# Pairing a minibinder with dehydrogenase/reductase SDR family member 11

A site built from a strand, helical surface and loops poses two chemical problems at once: its backbone groups need hydrogen-bond partners, and its nonpolar side chains need shelter from water. The target here, dehydrogenase/reductase SDR family member 11 from Schizophora, presents such a site to an 88-residue minibinder.

Target sequence: MTSKYWYGKTAVVTGASSGIGASVALKLANAGITVIGLARRVELIEELNNQITGEGKIHAYCCDLSDESNILEAFRWIQEKFTTFQILICNAGMVKANFLSESPSADVKQLYDLNIFATTICLREGLRIMRSTPNLKYHIIIMNR

Starting binder: DDEDVTVSLTVFFREDGSYTIDMTLRLEVGDDEEEKSKTVEASDDADEDDDEDDPIMVVISVNNYAAALVFNKRGDLLTLSFVELDDQ

Structure prediction before any mutation:
């Protein structure tokens, strides 16, 4: 039996079209949560609905997580359509940080910054939306492998 | 080795602008799991009218993994750092 606390809540999952992101989105939907999946390949996200065994639903929004304006547009749409949400899952790969002076110049640092980039913007925008609806608990999970 | 690192936040915002952030860094290596948690409480109240813009920094490390989040007093995220530290 799913937890009644989470039933009817809304979650945003980045990178939801495959891998861990898709698995998390499906598990949340099976728990009765409305899921908003962000990725470029929205058809793959929509197909997850065929696997739901619970009462939740997965919505897809096309978002290129390497592009800040795409992220901002996605979160504006989320706020407009759903008002707020209670769960944010950031599912973006992480490159090991290398702060040693022997590292190749800006190209390596830029790659590290790019992997942090999407998570930072999504977290910032998510907290902005969450703060506008006080007196609720909000949950944010940032996963690395 | 498959090492899974997770940062979890539980955030509660109140109508008066105060908030609580519970932060947990969890490391999984095989069947082993280690985690550390830290709670931050802050208020966006009326005594912030000067250059009182000191950010709130939350740093947690487990083994050679570290996460650092920096917030302004209103709870806006300013920076995120998530790194694997080199012990040697």
């Amino acid at each position: 039996m799913t937890s009644k606390y989470w039933y009817g809540k809304t979650a945003v999952v980045t990178g939801a079209s495959s891998g861990i992101g898709a698995s998390v989105a499906l598990k949340l939907a099976n728990a009765g949560i409305t899921v908003i999946g962000l990725a470029r390949r929205v058809e793959l996200i929509e197909e997850l609905n065929n696997q739901i065994t619970g009462e939740g639903k997965i919505h897809a929004y096309c978002c290129d997580l390497s592009d800040e304006s795409n992220i901002l547009e996605a979160f504006r749409w989320i706020q407009e359509k759903f008002t707020t949400f209670q769960i944010l899952i950031c599912n973006a790969g992480m490159v090991k940080a290398n702060f040693l002076s022997e590292s190749p110049s800006a190209d390596v640092k830029q790659l590290y910054d790019l992997n942090i980039f999407a998570t930072t913007i999504c977290l910032r925008e998510g907290l902005r939306i969450m703060r506008s609806t006080p007196n609720l608990k909000y949950h944010i999970i940032i996963m690395n492998r | 080795d498959d090492e899974d690192v997770t940062v979890s936040l539980t955030v509660f915002f109140r109508e008066d602008g105060s908030y609580t952030i519970d932060m947990t860094l969890r490391l999984e290596v095989g069947d082993d799991e280690e985690e550390k948690s830290k709670t931050v409480e802050a208020s966006d109240d009326a005594d912030e009218d000067d250059d009182e813009d000191d950010p709130i920094m939350v740093v947690i490390s487990v083994n050679n993994y570290a996460a650092a989040l920096v917030f302004n007093k209103r709870g806006d995220l300013l920076t995120l750092s998530f790194v694997e530290l080199d012990d040697q």

Binder strand 1 pairs with the target backbone from N135 to N144, while strand 6 and the preceding loop meet helical and loop residues. Below, residues belong to the binder unless assigned to the target. Each candidate is compared with the parent sequence, the best design up to that point. All structures and outcomes are computed, and none has been tested by experiment.

## 1. V7S/F13M/L69F

With V7S/F13M/L69F, the binder is predicted to end up binding far worse, with no reliable bound structure. In the parent, V7 pairs with the backbone of target I142, and F13 lies against target L127, M130, R131, P134 and Y138. Methionine may replace that ring poorly, though the other mutations could disturb the binder's own sheet.

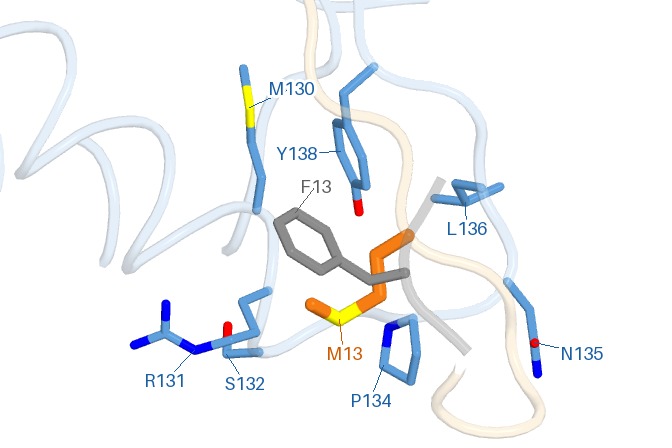
F13M laid onto the parent's pose near target M130, R131, P134 and Y138, with the old side chain gray, the new one orange and target residues blue. In every panel, a dashed line is a polar contact in that particular model; the description keeps to bonds found in a majority of the models.

## 2. D4E/V7K/L69P

Predicted binding with D4E/V7K/L69P goes down sharply, and no convincing complex forms. D4 only grazes the target and L69 has no steady contact. Plausibly, lysine brings charge into nonpolar surroundings, while proline, lacking an amide hydrogen, disrupts strand 5.

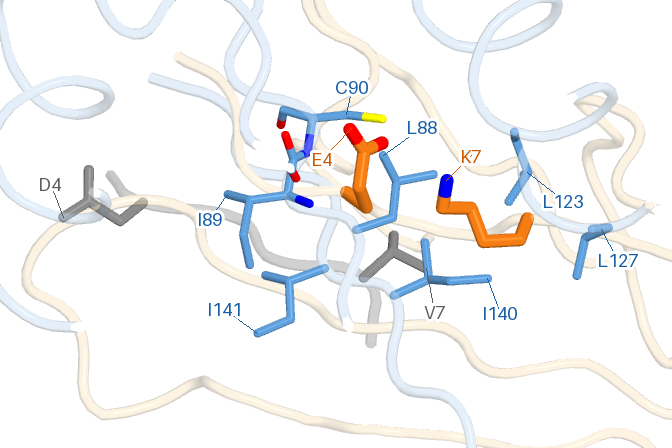
V7K and D4E laid onto the parent's pose, with target L123, L127, I140 and I141.

## 3. L9M/E15R/F82L

For L9M/E15R/F82L, the prediction is no real difference, so the parent stays. M9 preserves leucine's contacts with target L123 and I140. R15 loses a hydrogen bond to target N135, while L82 still touches target M94 and trades contact with target N144 for a backbone bond to target V95. Gains and losses may cancel.

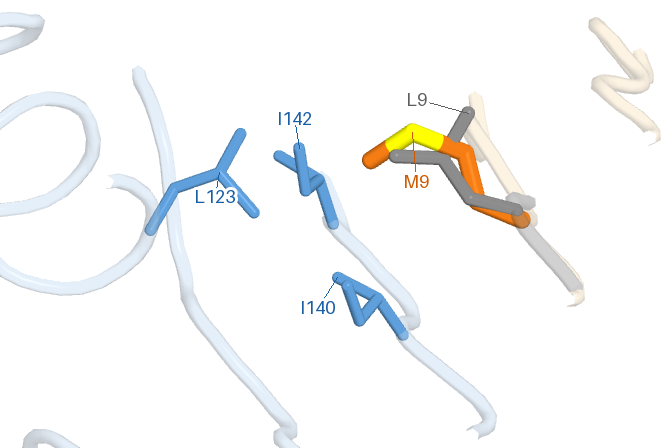
L9M beside target L123, I140 and I142.

## 4. S8Q/R14Y/V83A

In the model, S8Q/R14Y/V83A seems to hurt binding. Positions 8 and 14 remain marginal, A83 gives up a light touch on target A97, and neighbouring F82 leaves target N144. These small changes do not clearly explain the result.

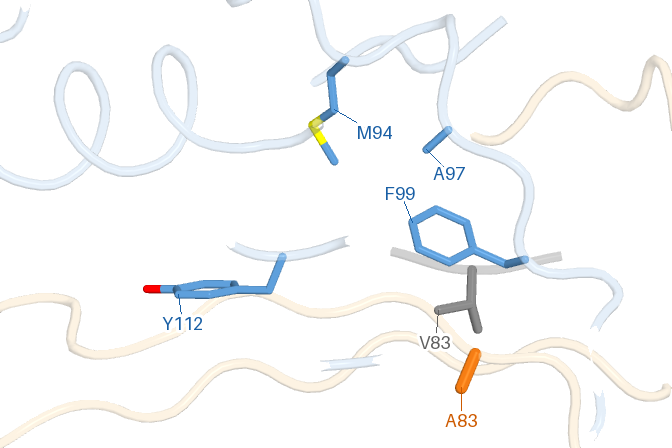
V83A with target M94, A97, F99 and Y112.

## 5. F12W/F13Y/G75V

As for F12W/F13Y/G75V, predicted binding ends up much weaker, and the binder's placement becomes uncertain. The parent's F12 rests on target N135, L136 and K137, and G75 sits near target L127 and R131. All three replacements add bulk, which may crowd this end of the site.

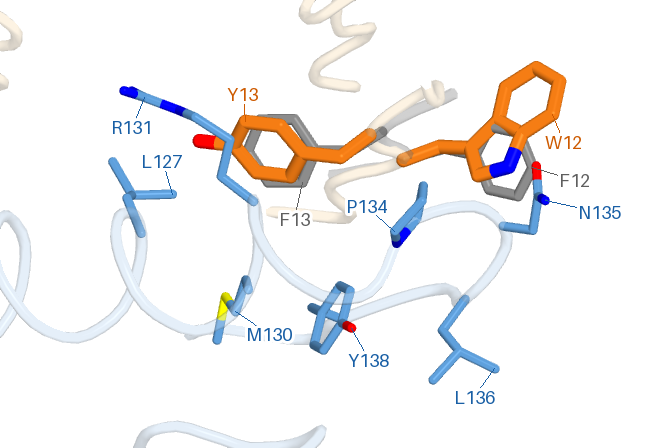
F13Y and F12W near target L127, R131, P134 and L136.

## 6. D4S/F13Q/E84Q

With D4S/F13Q/E84Q, computed binding falls steeply, leaving no dependable pose. A polar amide probably substitutes badly for the broad nonpolar face of F13. E84Q also removes a negative charge beside target K96, so the cause is not isolated.

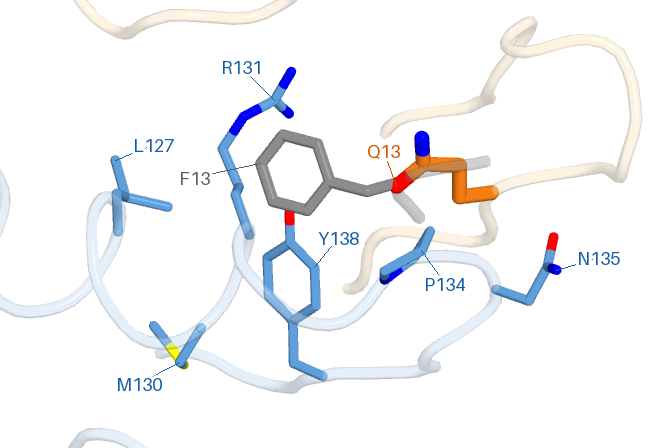
F13Q among target L127, M130, R131 and Y138.

## 7. V11I/F13V/S81N

The computed verdict on V11I/F13V/S81N is far worse, again without a trustworthy complex. Valine is probably too short to span the surface that F13 covers. V11I also enlarges a residue paired with target Y138, whereas S81 has no steady contact to lose.

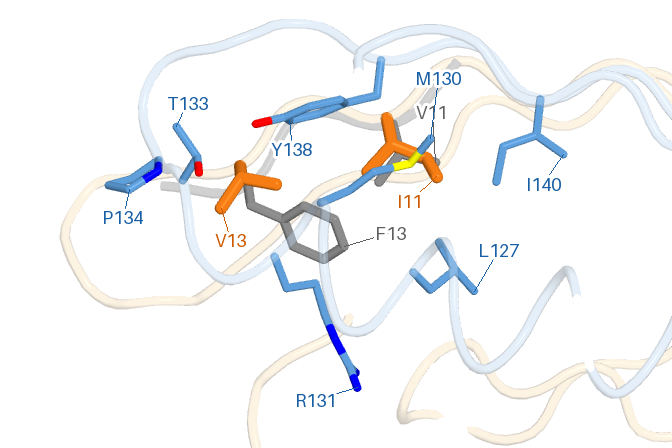
F13V and V11I with target L127, M130, Y138 and I140.

## 8. T10D/L80F/D86P

T10D/L80F/D86P appears to help predicted binding, and this candidate becomes the parent sequence. Where L80 touches only target T119, F80 also reaches target L123 and I142, bridging helix and strand. P86 gains contact with target A97. D10 keeps the hydrogen bond to target H139, though not threonine's packing, and L9 gains a backbone bond to that histidine. Broader nonpolar burial is a likely benefit, but no single mutation can take the credit.

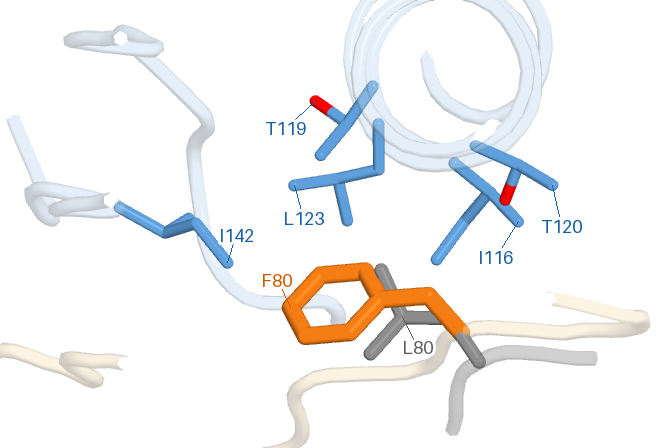
L80F with target I116, T119, T120, L123 and I142.

## 9. T6M/F12D/Y65L

With T6M/F12D/Y65L, the binder is expected to bind far worse. D12 merely brushes target L136, leaving the loop that phenylalanine covers, presumably because a short carboxylate offers little packing surface. M6 shifts from target M143 to I141, L65 loses target M94, and F82 and E84 lose their backbone bonds to target V95.

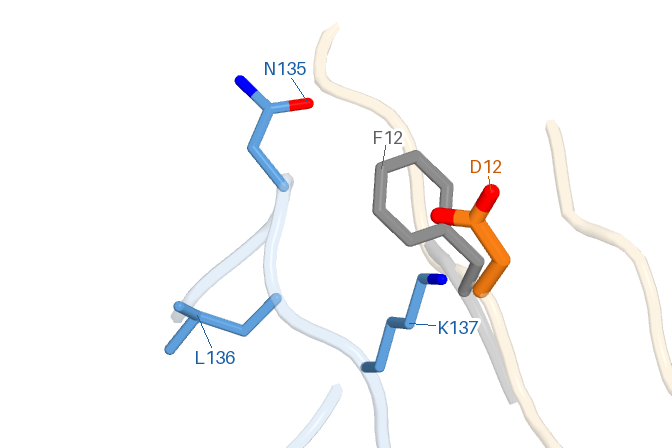
F12D beside target N135, L136 and K137.

## 10. F13I/V83E/E84N

Modelled binding with F13I/V83E/E84N drops a long way. I13 retains much of the ring's neighbourhood, exchanging target L127 for Y138. Strand 6 changes more: the parent's E84 lies on target M94 and K96 and bonds to the backbone of target V95 and A97, and N84 keeps none of this. That loss of pairing may matter as much as the missing ring.

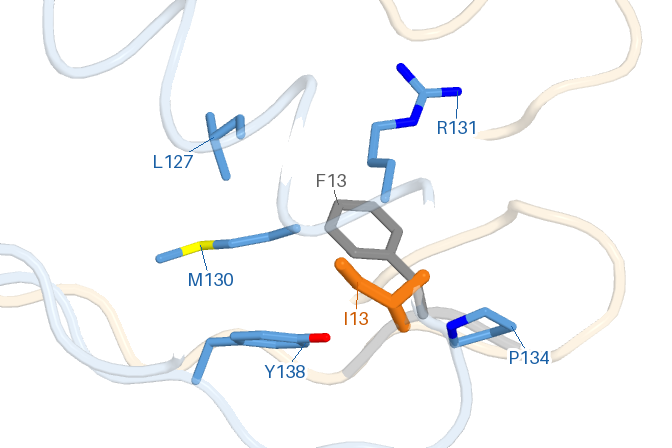
F13I among target L127, M130, R131, P134 and Y138.

## 11. E15M/D76S/V83R

For E15M/D76S/V83R, the prediction is much weaker binding. M15 still meets target P134 but loses the hydrogen bond to target N135. S76 gives up the salt bridge to target R131, which pairs with D44 instead. Y65 and F82 both leave target M94, suggesting that arginine at 83 unsettles that edge.

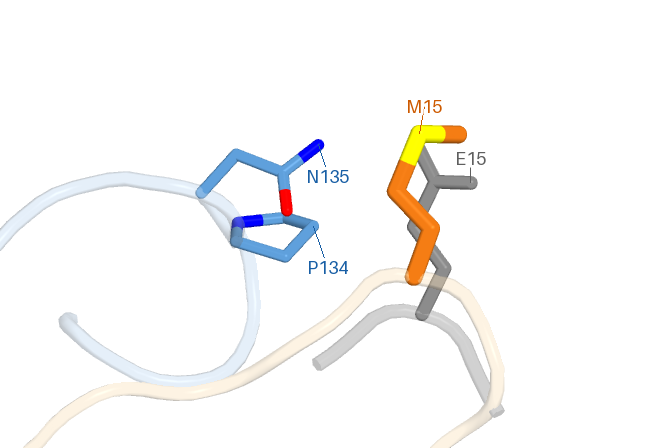
E15M next to target P134 and N135.

## 12. F12K/F80H/F82H

In the model, F12K/F80H/F82H seems to hurt binding severely, and no credible pose emerges. Three phenylalanines that cover target surface become charged or polar. Histidine is aromatic but costlier to remove from water, and probably suits target L123, I142 and M94 poorly.

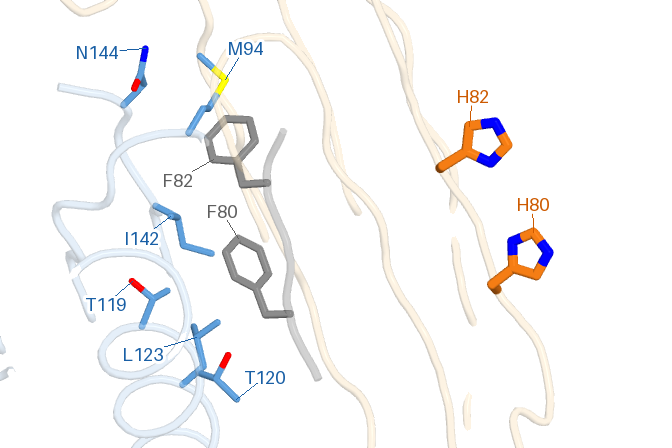
F80H and F82H laid onto the parent's pose near target M94, T119, L123 and I142.

## 13. E15Q/D76Y/F82V

As for E15Q/D76Y/F82V, predicted binding ends up weaker. Q15 keeps the hydrogen bond to target N135 but leaves target P134, and Y76 replaces the salt bridge to target R131 with simple packing. Since V82 preserves its contacts with target M94 and V95, the loop mutations are the likelier cause.

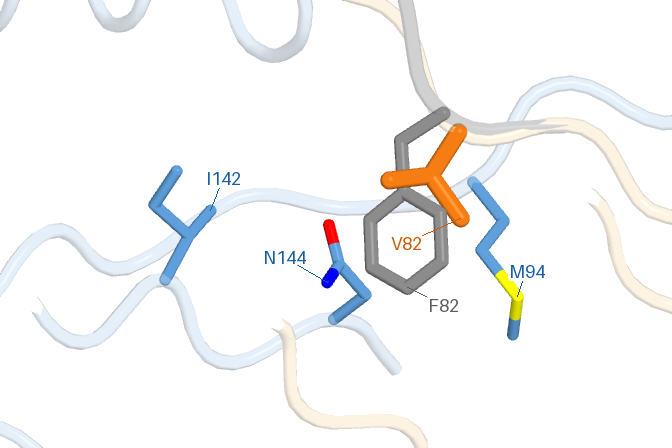
F82V with target M94, I142 and N144.

## 14. Y65W/R74E/V83Y

With Y65W/R74E/V83Y, computed binding goes down. W65 loses target M94, while E74 keeps a backbone bond to target R131. Y83 reaches target A97, but F82 and E84 lose their backbone bonds to that loop. The larger rings may hold the two backbones apart.

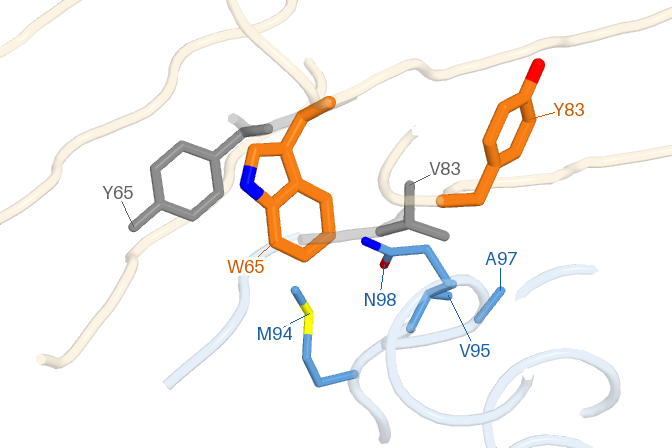
Y65W and V83Y beside target M94, V95, A97 and N98.

## 15. D10T/F12E/F80M

The computed verdict on D10T/F12E/F80M is worse. M80 touches target T119 and T120 but not target L123 or I142, consistent with a ring bridging this space better. E12 only skims the target loop. T10 makes no hydrogen bond to target H139, although it does in the starting design, so that bond seems to depend on context.

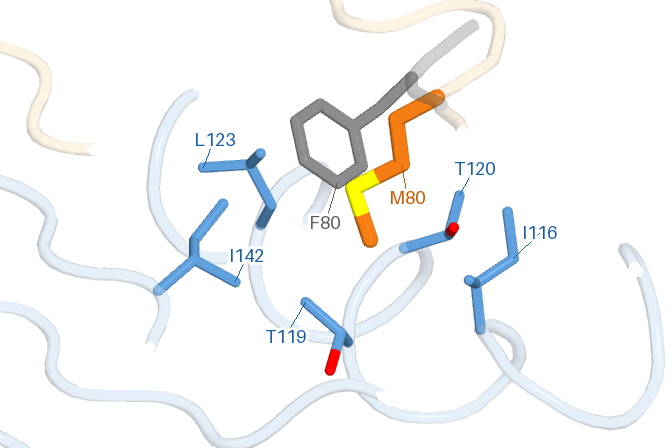
F80M with target I116, T119, T120, L123 and I142.

## 16. S8T/V70T/F82L

S8T/V70T/F82L appears to help predicted binding, and all three mutations pass into the parent sequence. L82 keeps the packing on target M94 and the backbone bond to target V95, T8 stays marginal, and T70 has no steady contact. L77 gains target R124, while the L9 bond to target H139 and the R74 bond to target R131 disappear. These contacts do not explain the gain, and F82L also occurs in the neutral candidate 3.

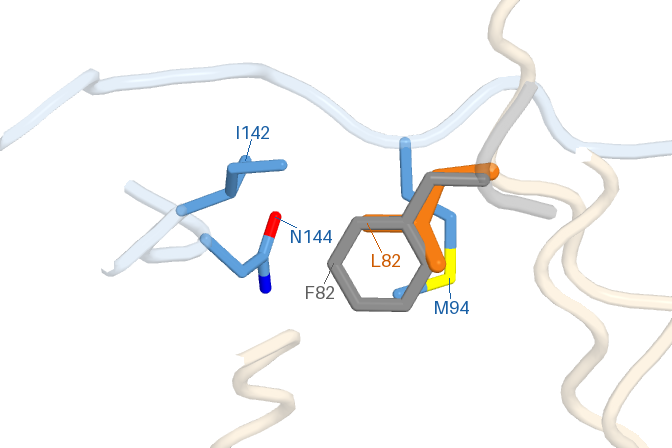
F82L with target M94, I142 and N144.

## 17. V5M/V11H/G75L

With V5M/V11H/G75L, the binder is expected to bind far worse and cannot be placed reliably. In the parent, V5 and V11 both pair with the target strand and touch target M94 and L127, respectively. Replacing strand-favoring valines may weaken that pairing, and leucine may strain the loop at G75.

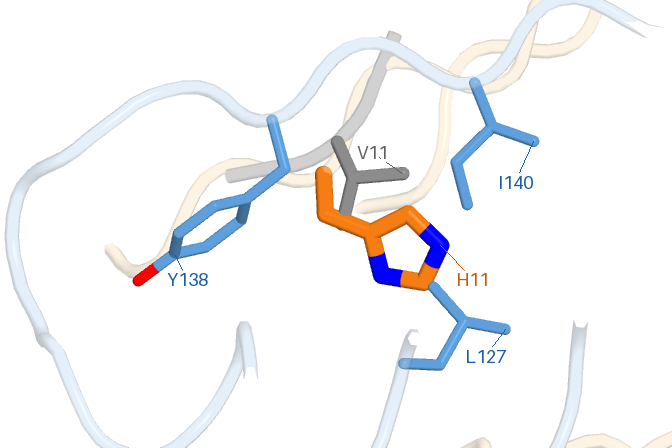
V11H near target L127, Y138 and I140.

## 18. E15L/F71Y/E84L

Predicted binding with E15L/F71Y/E84L falls sharply. L84 keeps glutamate's contacts but offers no countercharge to target K96. L15 loses the hydrogen bond to target N135, Y71 loses a faint contact with target L127, and the D76 salt bridge to target R131 disappears. New contacts from F13, G17 and L77 apparently cannot offset the polar losses.

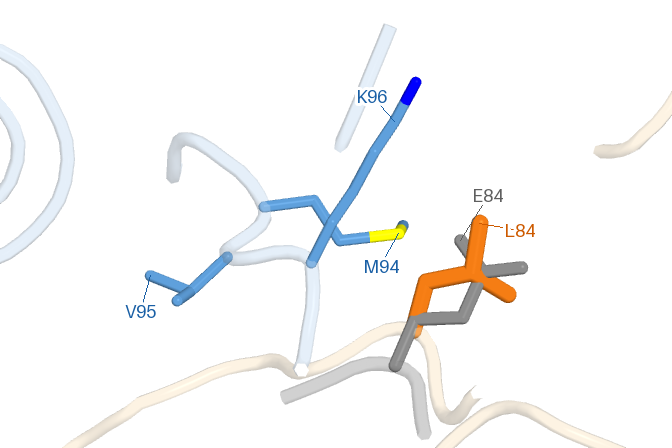
E84L beside target M94, V95 and K96.

## What the target asks of a binder

The best design is candidate 16, which combines T10D/L80F/D86P with S8T/V70T/F82L. It is predicted to bind far better than the starting design, through a confidently modelled interface.

Final binder: DDEDVTVTLDVFFREDGSYTIDMTLRLEVGDDEEEKSKTVEASDDADEDDDEDDPIMVVISVNNYAAALTFNKRGDLLTFSLVELPDQ

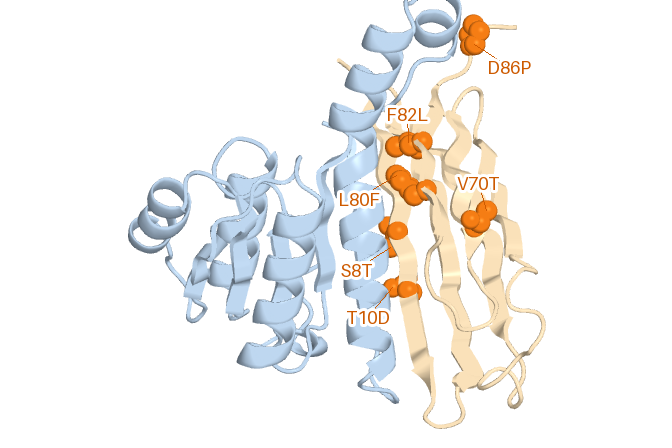
The final complex, with the target pale blue, the binder pale orange and side chains that differ from the start as orange spheres.

Because mutations come in groups, preferences at single positions remain inferences. The predictions favor backbone pairing in two places: binder positions 5, 7, 9, 11 and 13 along target N135 to N144, and positions 82 and 84 with target V95 and A97. They favor valine at 5, 7 and 11, phenylalanine at 12 and 13 against the target's loop and helix end, and phenylalanine at 80 between target L123 and I142. Leucine suits 9, 77 and 82, while Y65 and P86 cover target M94 and A97. Around this nonpolar core, acidic D10, E15, D76 and E84 complement target H139, N135, R131 and K96, respectively.

The predictions disfavor replacing F13, putting polar or charged groups at the nonpolar positions, and trading the acidic contacts for packing alone. They also argue for keeping V83: it hardly touches the target, yet every candidate that alters it loses contacts at neighbouring positions.